Reading a minibinder's interface with an ethanolamine utilization protein

The surface our binder covers is a stretch of helices and loops on an ethanolamine utilization protein from Eubacteriales. It is rich in positively charged arginines, with a leucine, a tyrosine and a glutamine among them.

Here is the target: MTLEWRGRTLVITWLPVASMGRLAACAPQTAAETEVLAALLAGARVRVGREALEYRRYRRTAPLGIYQKCAGLERRLREMGICVAGTGGR

And here is the starting design, a helical minibinder of 70 residues: MSEEWRRSRAGRIVLRILRELRRRAREEGDAKARTYYENFRRLLADAEDMDDIEMLADMMQAHAARHFGL

Predicted complex (target, then binder):
């Protein structure tokens, strides 16, 4: 997972499936994952572009079961306050 | 999300594939078609904007061609 601060917004520039799962479980293992959770808890804006979501690159080929699991993880992250690009411009 | 997506090119693709999968599930007893129909309906329910609809249409076309010859 890779990050970039843009002003007061933390931008996730690459979000692997494993990092999605660890973030959704509040069980970070990397410094980047820890920083994302800390930013959310501090009320900072956190966003990710659709192009940065690893699992969406496999939409044409991945079995539906694993794809649906990843889509569920994305929904969890949005509920935690992560803005996915195109969700109201945050 | 508004109902306007239904009139888009991507929306028409989504609805056409859903209609055919439902027909195969109901009329032919195709359990695989029923599974794909249900999963695509769930993804559609999660769509938040037109970019999501366009991505879903692209995904559905690939799976429909591969698994159903559509």
């Amino acid at each position: 997972m890779t990050l970039e601060w843009r002003g007061r917004t933390l931008v996730i520039t690459w979000l692997p499936v494993a990092s999605m799962g660890r973030l959704a479980a509040c069980a970070p293992q990397t410094a980047a994952e820890t920083e994302v959770l800390a930013a959310l808890l501090a009320g900072a804006r956190v966003r990710v572009g659709r192009e940065a979501l690893e699992y969406r690159r496999y939409r044409r080929t991945a079995p539906l079961g694993i794809y649906q699991k990843c889509a569920g993880l994305e929904r969890r992250l949005r509920e935690m306050g992560i803005c996915v690009a195109g969700t109201g411009g945050r | 999300m508004s109902e306007e997506w239904r009139r888009s090119r991507a929306g028409r693709i989504v609805l056409r594939i859903l209609r055919e999968l439902r027909r195969r599930a109901r009329e032919e007893g195709d359990a695989k078609a029923r599974t794909y129909y249900e999963n695509f309906r769930r993804l559609l329910a999660d769509a938040e904007d037109m970019d999501d609809i366009e991505m879903l249409a692209d995904m559905m076309q690939a799976h429909a061609a591969r698994h159903f010859g559509l």

Every structure and binding verdict here comes from computation, with nothing measured. The binder faces the target with its third helix, its fourth helix and the loop between them. We compare each variant with the template, meaning the best design so far, and mutations carry forward only when their variant becomes the template.

Is Y36F/D51E good or bad for predicted binding? Very good, and this variant becomes the template. On the third helix, position 36 loses a hydroxyl but still rests against the target's L64. On the fourth, D51 only grazes the target's R50, whereas the longer glutamate lies along it, forms a salt bridge and hydrogen bonds to the backbone of target T87. That reach may outweigh the like charge of the target's own E51 nearby, though we cannot divide the credit between the mutations.

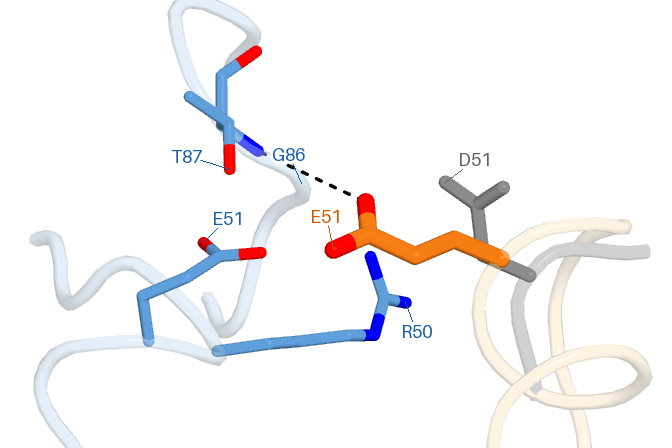
D51E beside target R50, E51, G86 and T87, with the old side chain gray, the new one orange and target residues blue. These views use one predicted model apiece and draw its polar contacts as dashes; the text counts only contacts that most of the models share.

Does R42H/D52P enhance predicted binding? No, it greatly diminishes it. In the template, R42 just brushes the target's Q68, while D52 forms salt bridges with target R50 and R56. The variant cannot be placed reliably on the target. Proline removes a charge and may distort the fourth helix, but the histidine could contribute too.

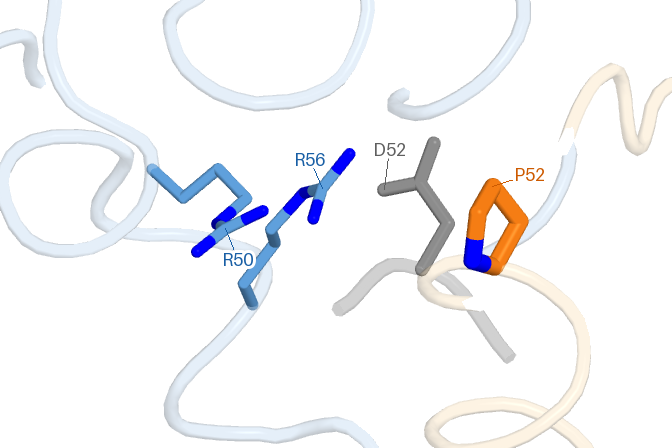
D52P with target R50 and R56.

Where does F36Y/N39I belong: stronger binder, weaker binder or no change? Weaker binder, the prediction says. Either ring at 36 touches the target's L64. Isoleucine at 39 keeps contact with target L64 and Q68 but loses the asparagine's hydrogen bonds to Q68. Elsewhere, binder L43 leaves Q68 and binder H63 meets L64. Either mutation could be responsible.

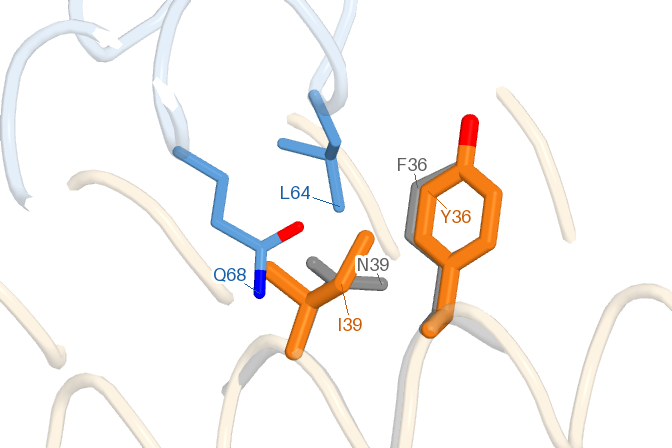
N39I and F36Y with target L64 and Q68.

How, does D52W change binding? It erodes predicted binding. Tryptophan leans on the target's R56 but gives up the salt bridges to R50 and R56, and contacts shift around target L64, Y67 and Q68. A bulky neutral ring seems a poor exchange for a negative charge between arginines.

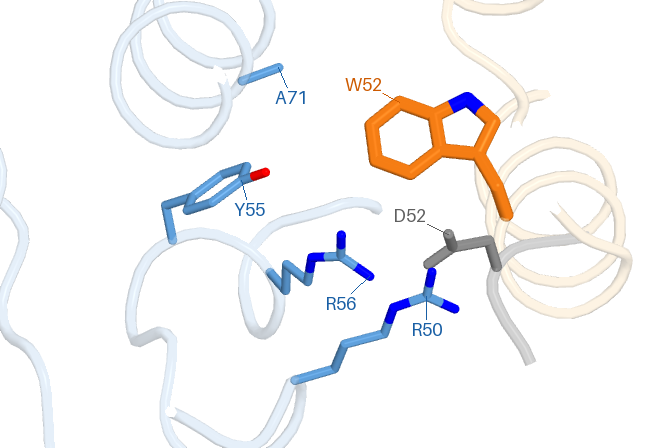
D52W with target R50, Y55, R56 and A71.

Is the binder weaker or stronger with F36H? Weaker, as modelled. Histidine still meets the target's L64, but binder N39 loses a hydrogen bond to target Q68. A leucine offers nothing to histidine's polar nitrogens, so the greasier phenylalanine is probably the better partner.

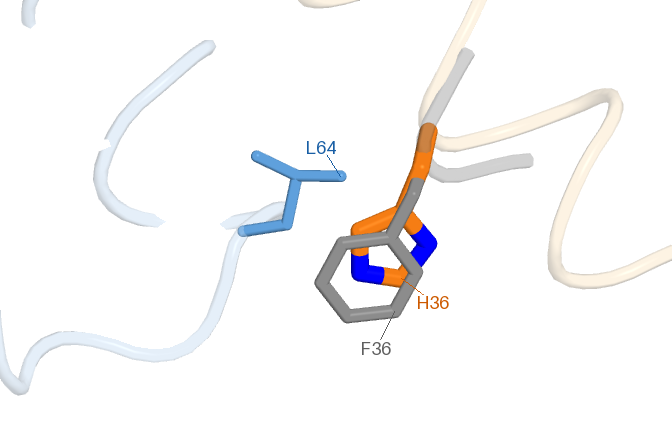
F36H with target L64.

Does F36V/H63F bind more tightly than the template? No, it is predicted to bind far less tightly, with no dependable arrangement on the target. Valine shortens the side chain that covers target L64. Phenylalanine at 63, on the fourth helix, cannot make histidine's hydrogen bond to the backbone of target R59. Either loss might matter.

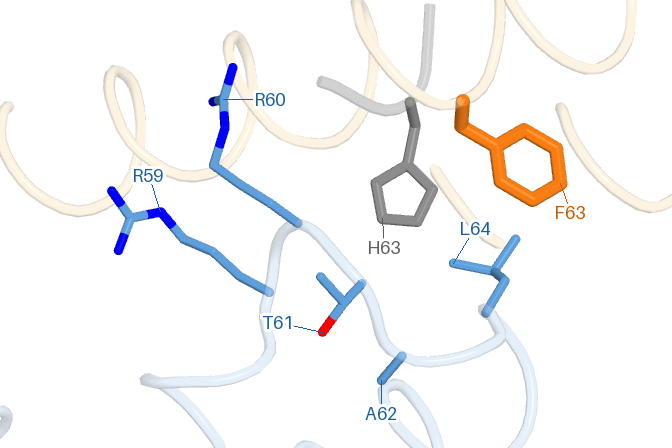
H63F with target R59, R60, T61, A62 and L64.

Good or bad for binding: M59Y? Very bad, by the prediction. The template's M59 extends from the fourth helix to lie against the target's R59 and Y67. With tyrosine there, the complex has no trustworthy structure. Perhaps a broad, rigid ring cannot fit where a flexible methionine does.

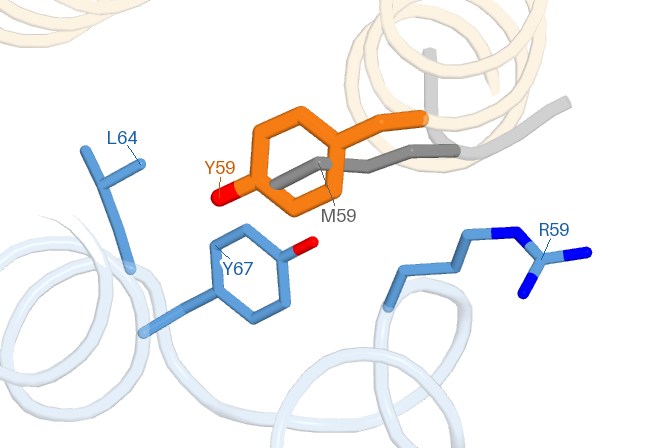
M59Y with target R59, L64 and Y67.

Is predicted binding enhanced by E48Q? Yes, and the variant becomes our template. This loop position trades a salt bridge with the target's R78 for glancing contact with R78 and R50. Those contacts do not explain the gain, which warns us against assuming that every salt bridge helps.

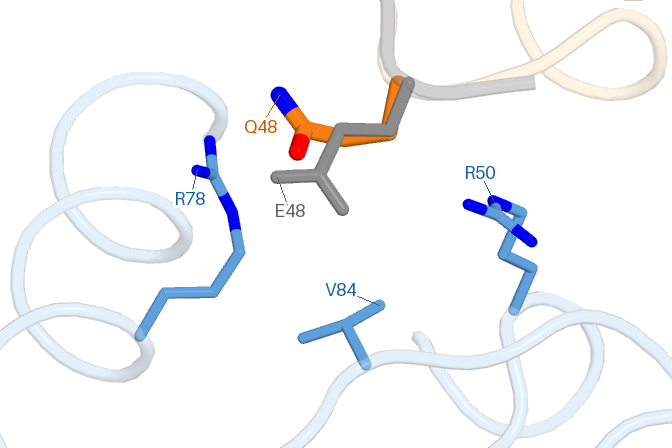
E48Q with target R50, R78 and V84.

Would you file E51Q/A62E under stronger, weaker or unchanged? Much weaker, as computed. Glutamine at 51 stays against the target's R50, but the salt bridge becomes a hydrogen bond. At 62, on the fourth helix, glutamate touches target R60 as alanine does, while binder D58 stops resting against that arginine. The cost may lie in the lost charge, in crowding at R60, or both.

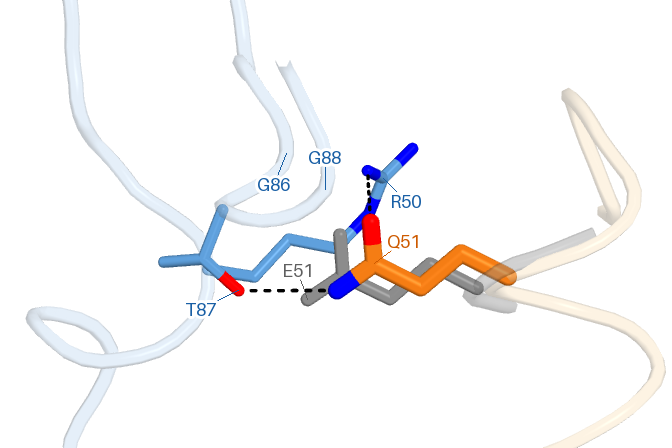
E51Q with target R50, G86, T87 and G88.

What does D46Y do to binding? It lowers the predicted affinity. Near the end of the third helix, D46 forms a salt bridge with the target's R75. Tyrosine instead lies against target A71 and R75 and adds a backbone hydrogen bond with R78. The charge pair is apparently worth more than these new contacts.

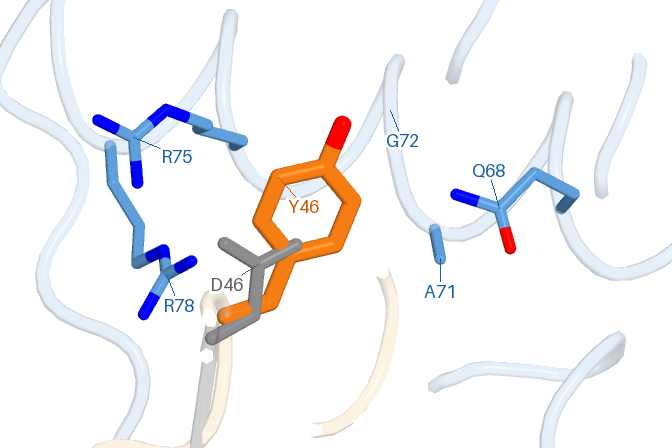
D46Y with target A71, R75 and R78.

Weaker or stronger with N39G? Stronger in the prediction, so this is the new template. Glycine gives up the asparagine's side-chain contacts with target L64 and Q68, keeping only the backbone hydrogen bond to Q68. Meanwhile binder D58 gains a backbone hydrogen bond with target R60. Removing the side chain may let the helices settle better, which would also fit the poorer showing of the variant carrying a bulky isoleucine here.

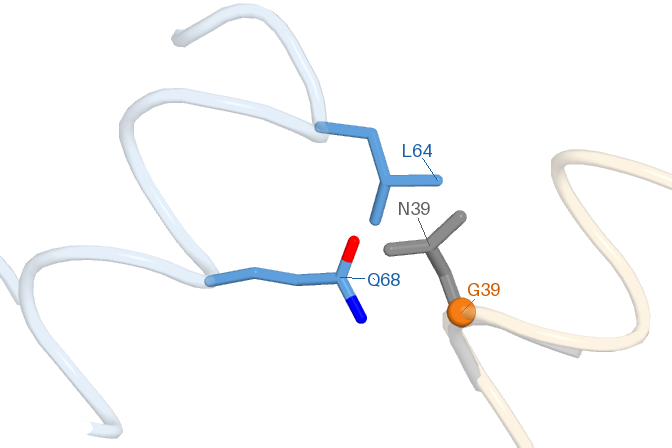
N39G with target L64 and Q68.

Does R42T/A62I hold the target more tightly than the template does? No, much less tightly, as modelled. Position 42 merely swaps a faint contact with target Q68 for one with R75. Isoleucine at 62 still touches target R60, but binder D58 loses its packing and backbone hydrogen bond there, and binder H63 loses its bond to the backbone of target R59. We may suspect bulk at 62, although this pair does not isolate it.

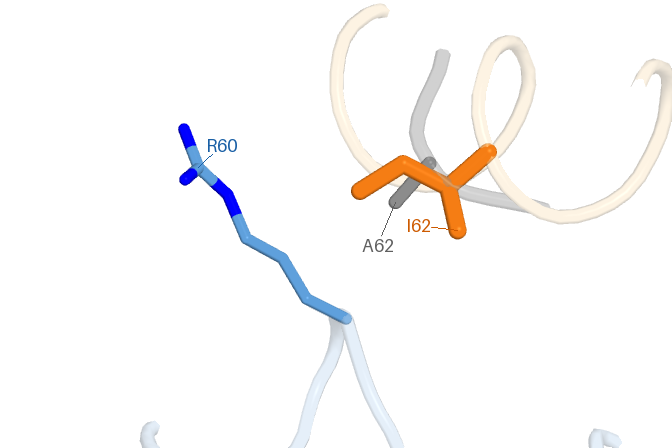
A62I with target R60.

Is F40Y good or bad for binding? The prediction is very bad. Both rings, on the third helix, sit against the target's L64, and binder M55 gains contact with target R50, so the contacts leave the drop unexplained. One possibility is that the added hydroxyl is buried without a partner.

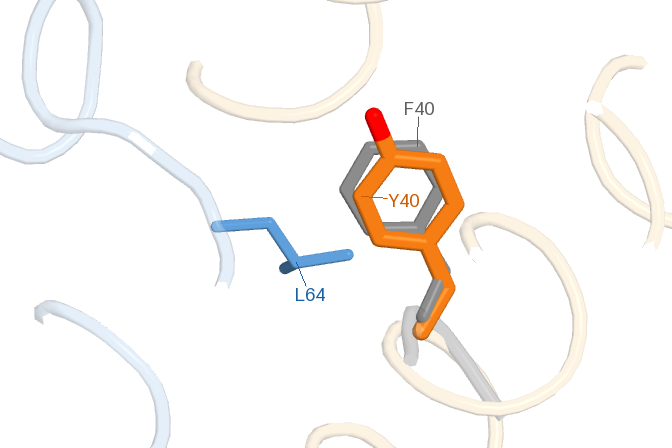
F40Y with target L64.

Does M59L enhance binding? No, predicted binding is diminished. Leucine touches the same target residues as methionine, R59 and Y67, so no lost partner accounts for it. Its shorter, branched shape may fill the space less well.

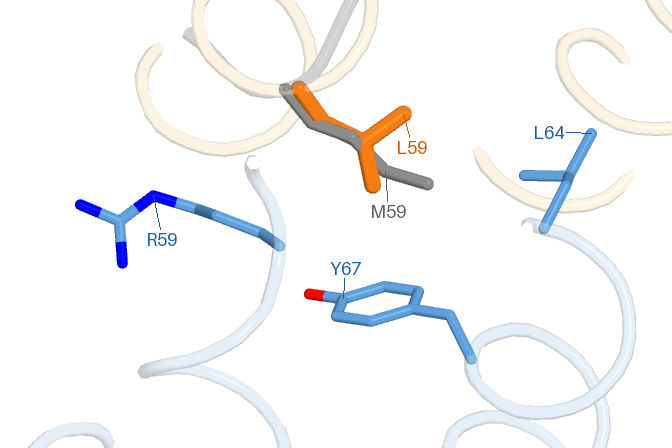
M59L with target R59, L64 and Y67.

Which bin takes L43V/M59I: stronger, weaker or no change? Far weaker, by computation, and without a reliable placement. In the template, L43 on the third helix and M59 on the fourth both touch the target's Y67. Both replacements branch close to the backbone, which shortens their reach and suits helices less well, so either could undermine that patch.

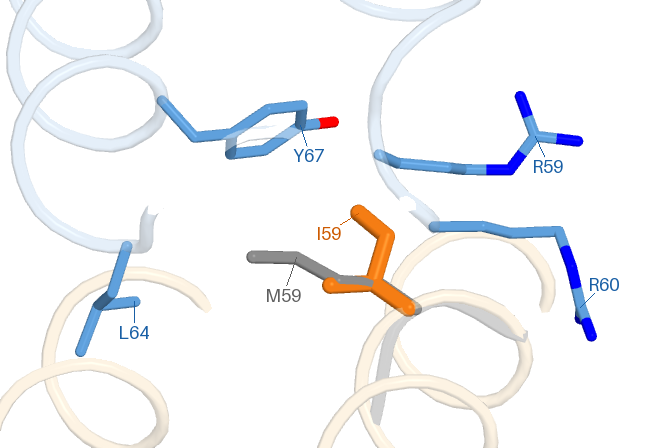
M59I, laid onto the template's pose, with target R59, R60, L64 and Y67.

How does D49P/A62T change binding? It sharply erodes predicted binding, leaving the binder's position uncertain. Proline removes the loop aspartate that pairs with target R50 and constrains the backbone. Threonine adds a branch where alanine meets target R60. We cannot separate the two effects.

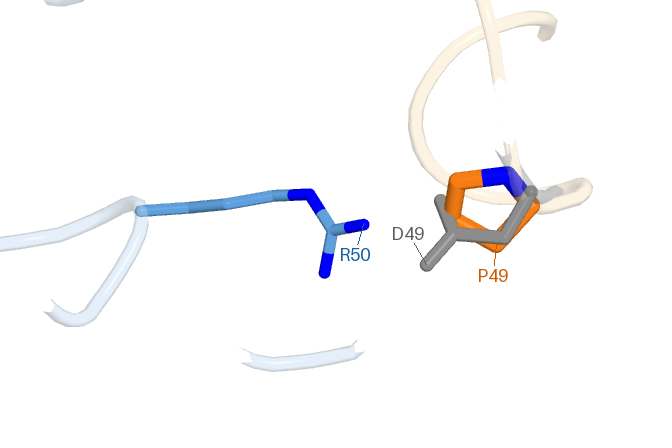
D49P with target R50.

Does D52N make a weaker or a stronger binder? A weaker one, the prediction says. Asparagine offers a hydrogen bond to target R50 in place of salt bridges to R50 and R56, and binder E51 no longer lies along R50. Because the size hardly changes, this points to the charge, which tryptophan and proline also lack.

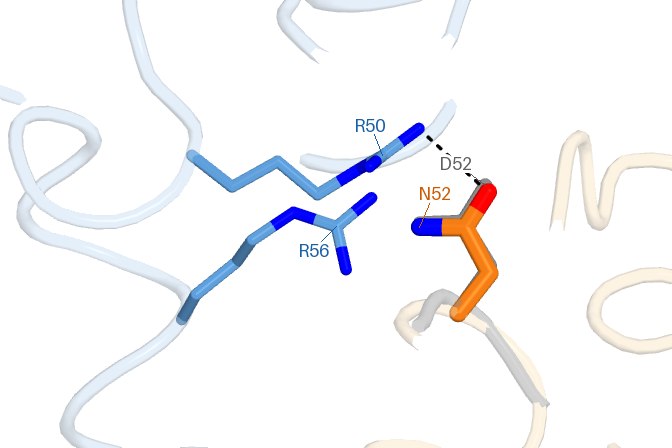
D52N with target R50 and R56.

Does E38R bind more tightly than the template? No, it is expected to bind about as tightly, and the template stays. Neither residue at this third-helix position keeps any lasting contact with the target, which probably explains the tolerance. Binder R42 comes near the like charge of target R75, at no evident cost.

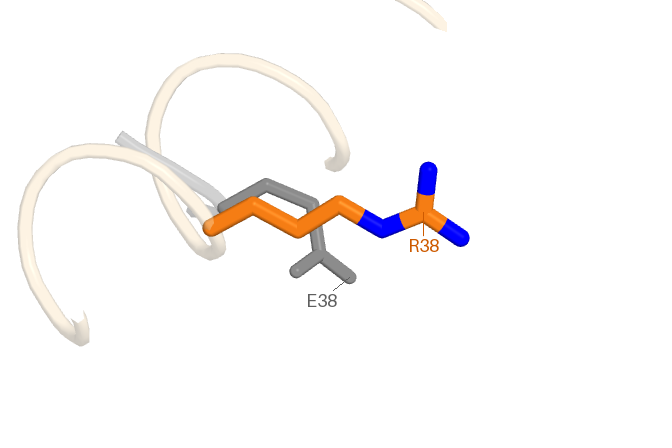
E38R, with no target residue close enough to draw.

Good or bad for predicted binding: F40L? Very bad. Leucine scarcely reaches the target's L64, against which phenylalanine rests, and binder D58 loses its backbone hydrogen bond with target R60. Taken with F40Y, this suggests that the position needs a full ring without a polar tip.

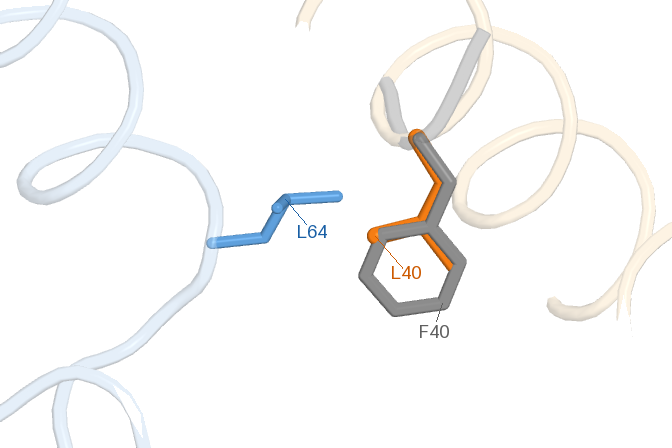
F40L with target L64.

The best design overall carries Y36F/N39G/E48Q/D51E. It is predicted to bind far better than the start, and its interface is modelled with confidence.

Its sequence is: MSEEWRRSRAGRIVLRILRELRRRAREEGDAKARTFYEGFRRLLADAQDMEDIEMLADMMQAHAARHFGL

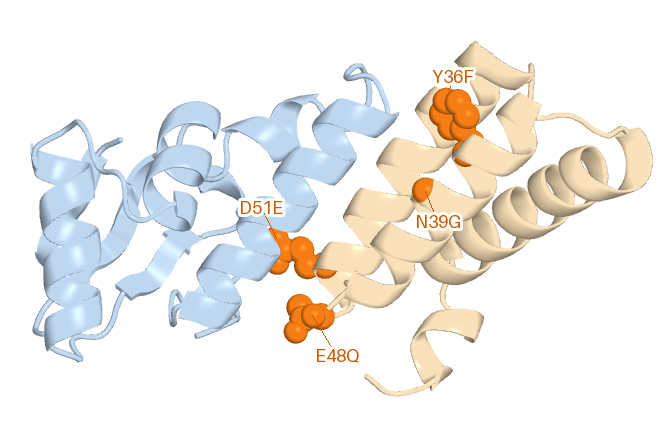
The whole final complex, with the target pale blue, the binder pale orange and side chains that differ from the start as orange spheres.

So what does this target want from a binder? Around its L64 and Y67, the predictions favor closely fitted nonpolar side chains: phenylalanine at binder positions 36 and 40 and flexible methionine at 59, alongside L43, which is never changed alone. Beside target Q68, they favor glycine at 39.

Toward the arginines, they favor acids in particular places: binder D46 facing R75, D52 between R50 and R56, and probably E51 at R50, though its evidence comes from paired mutations. Position 48 does better with neutral glutamine. The binder's D49 and D58 supply further salt bridges, M55 lies against target R56 and R59, and H63 and R66 hydrogen bond to the target's loop backbone, but their separate worth is untested.

The predictions argue against polar rings at 36 and 40, a smaller side chain at 40, branches or rings at 59, and losing the charge at 46 or 52. More tentatively, they discourage proline at 49 or 52 and anything larger than alanine at 62.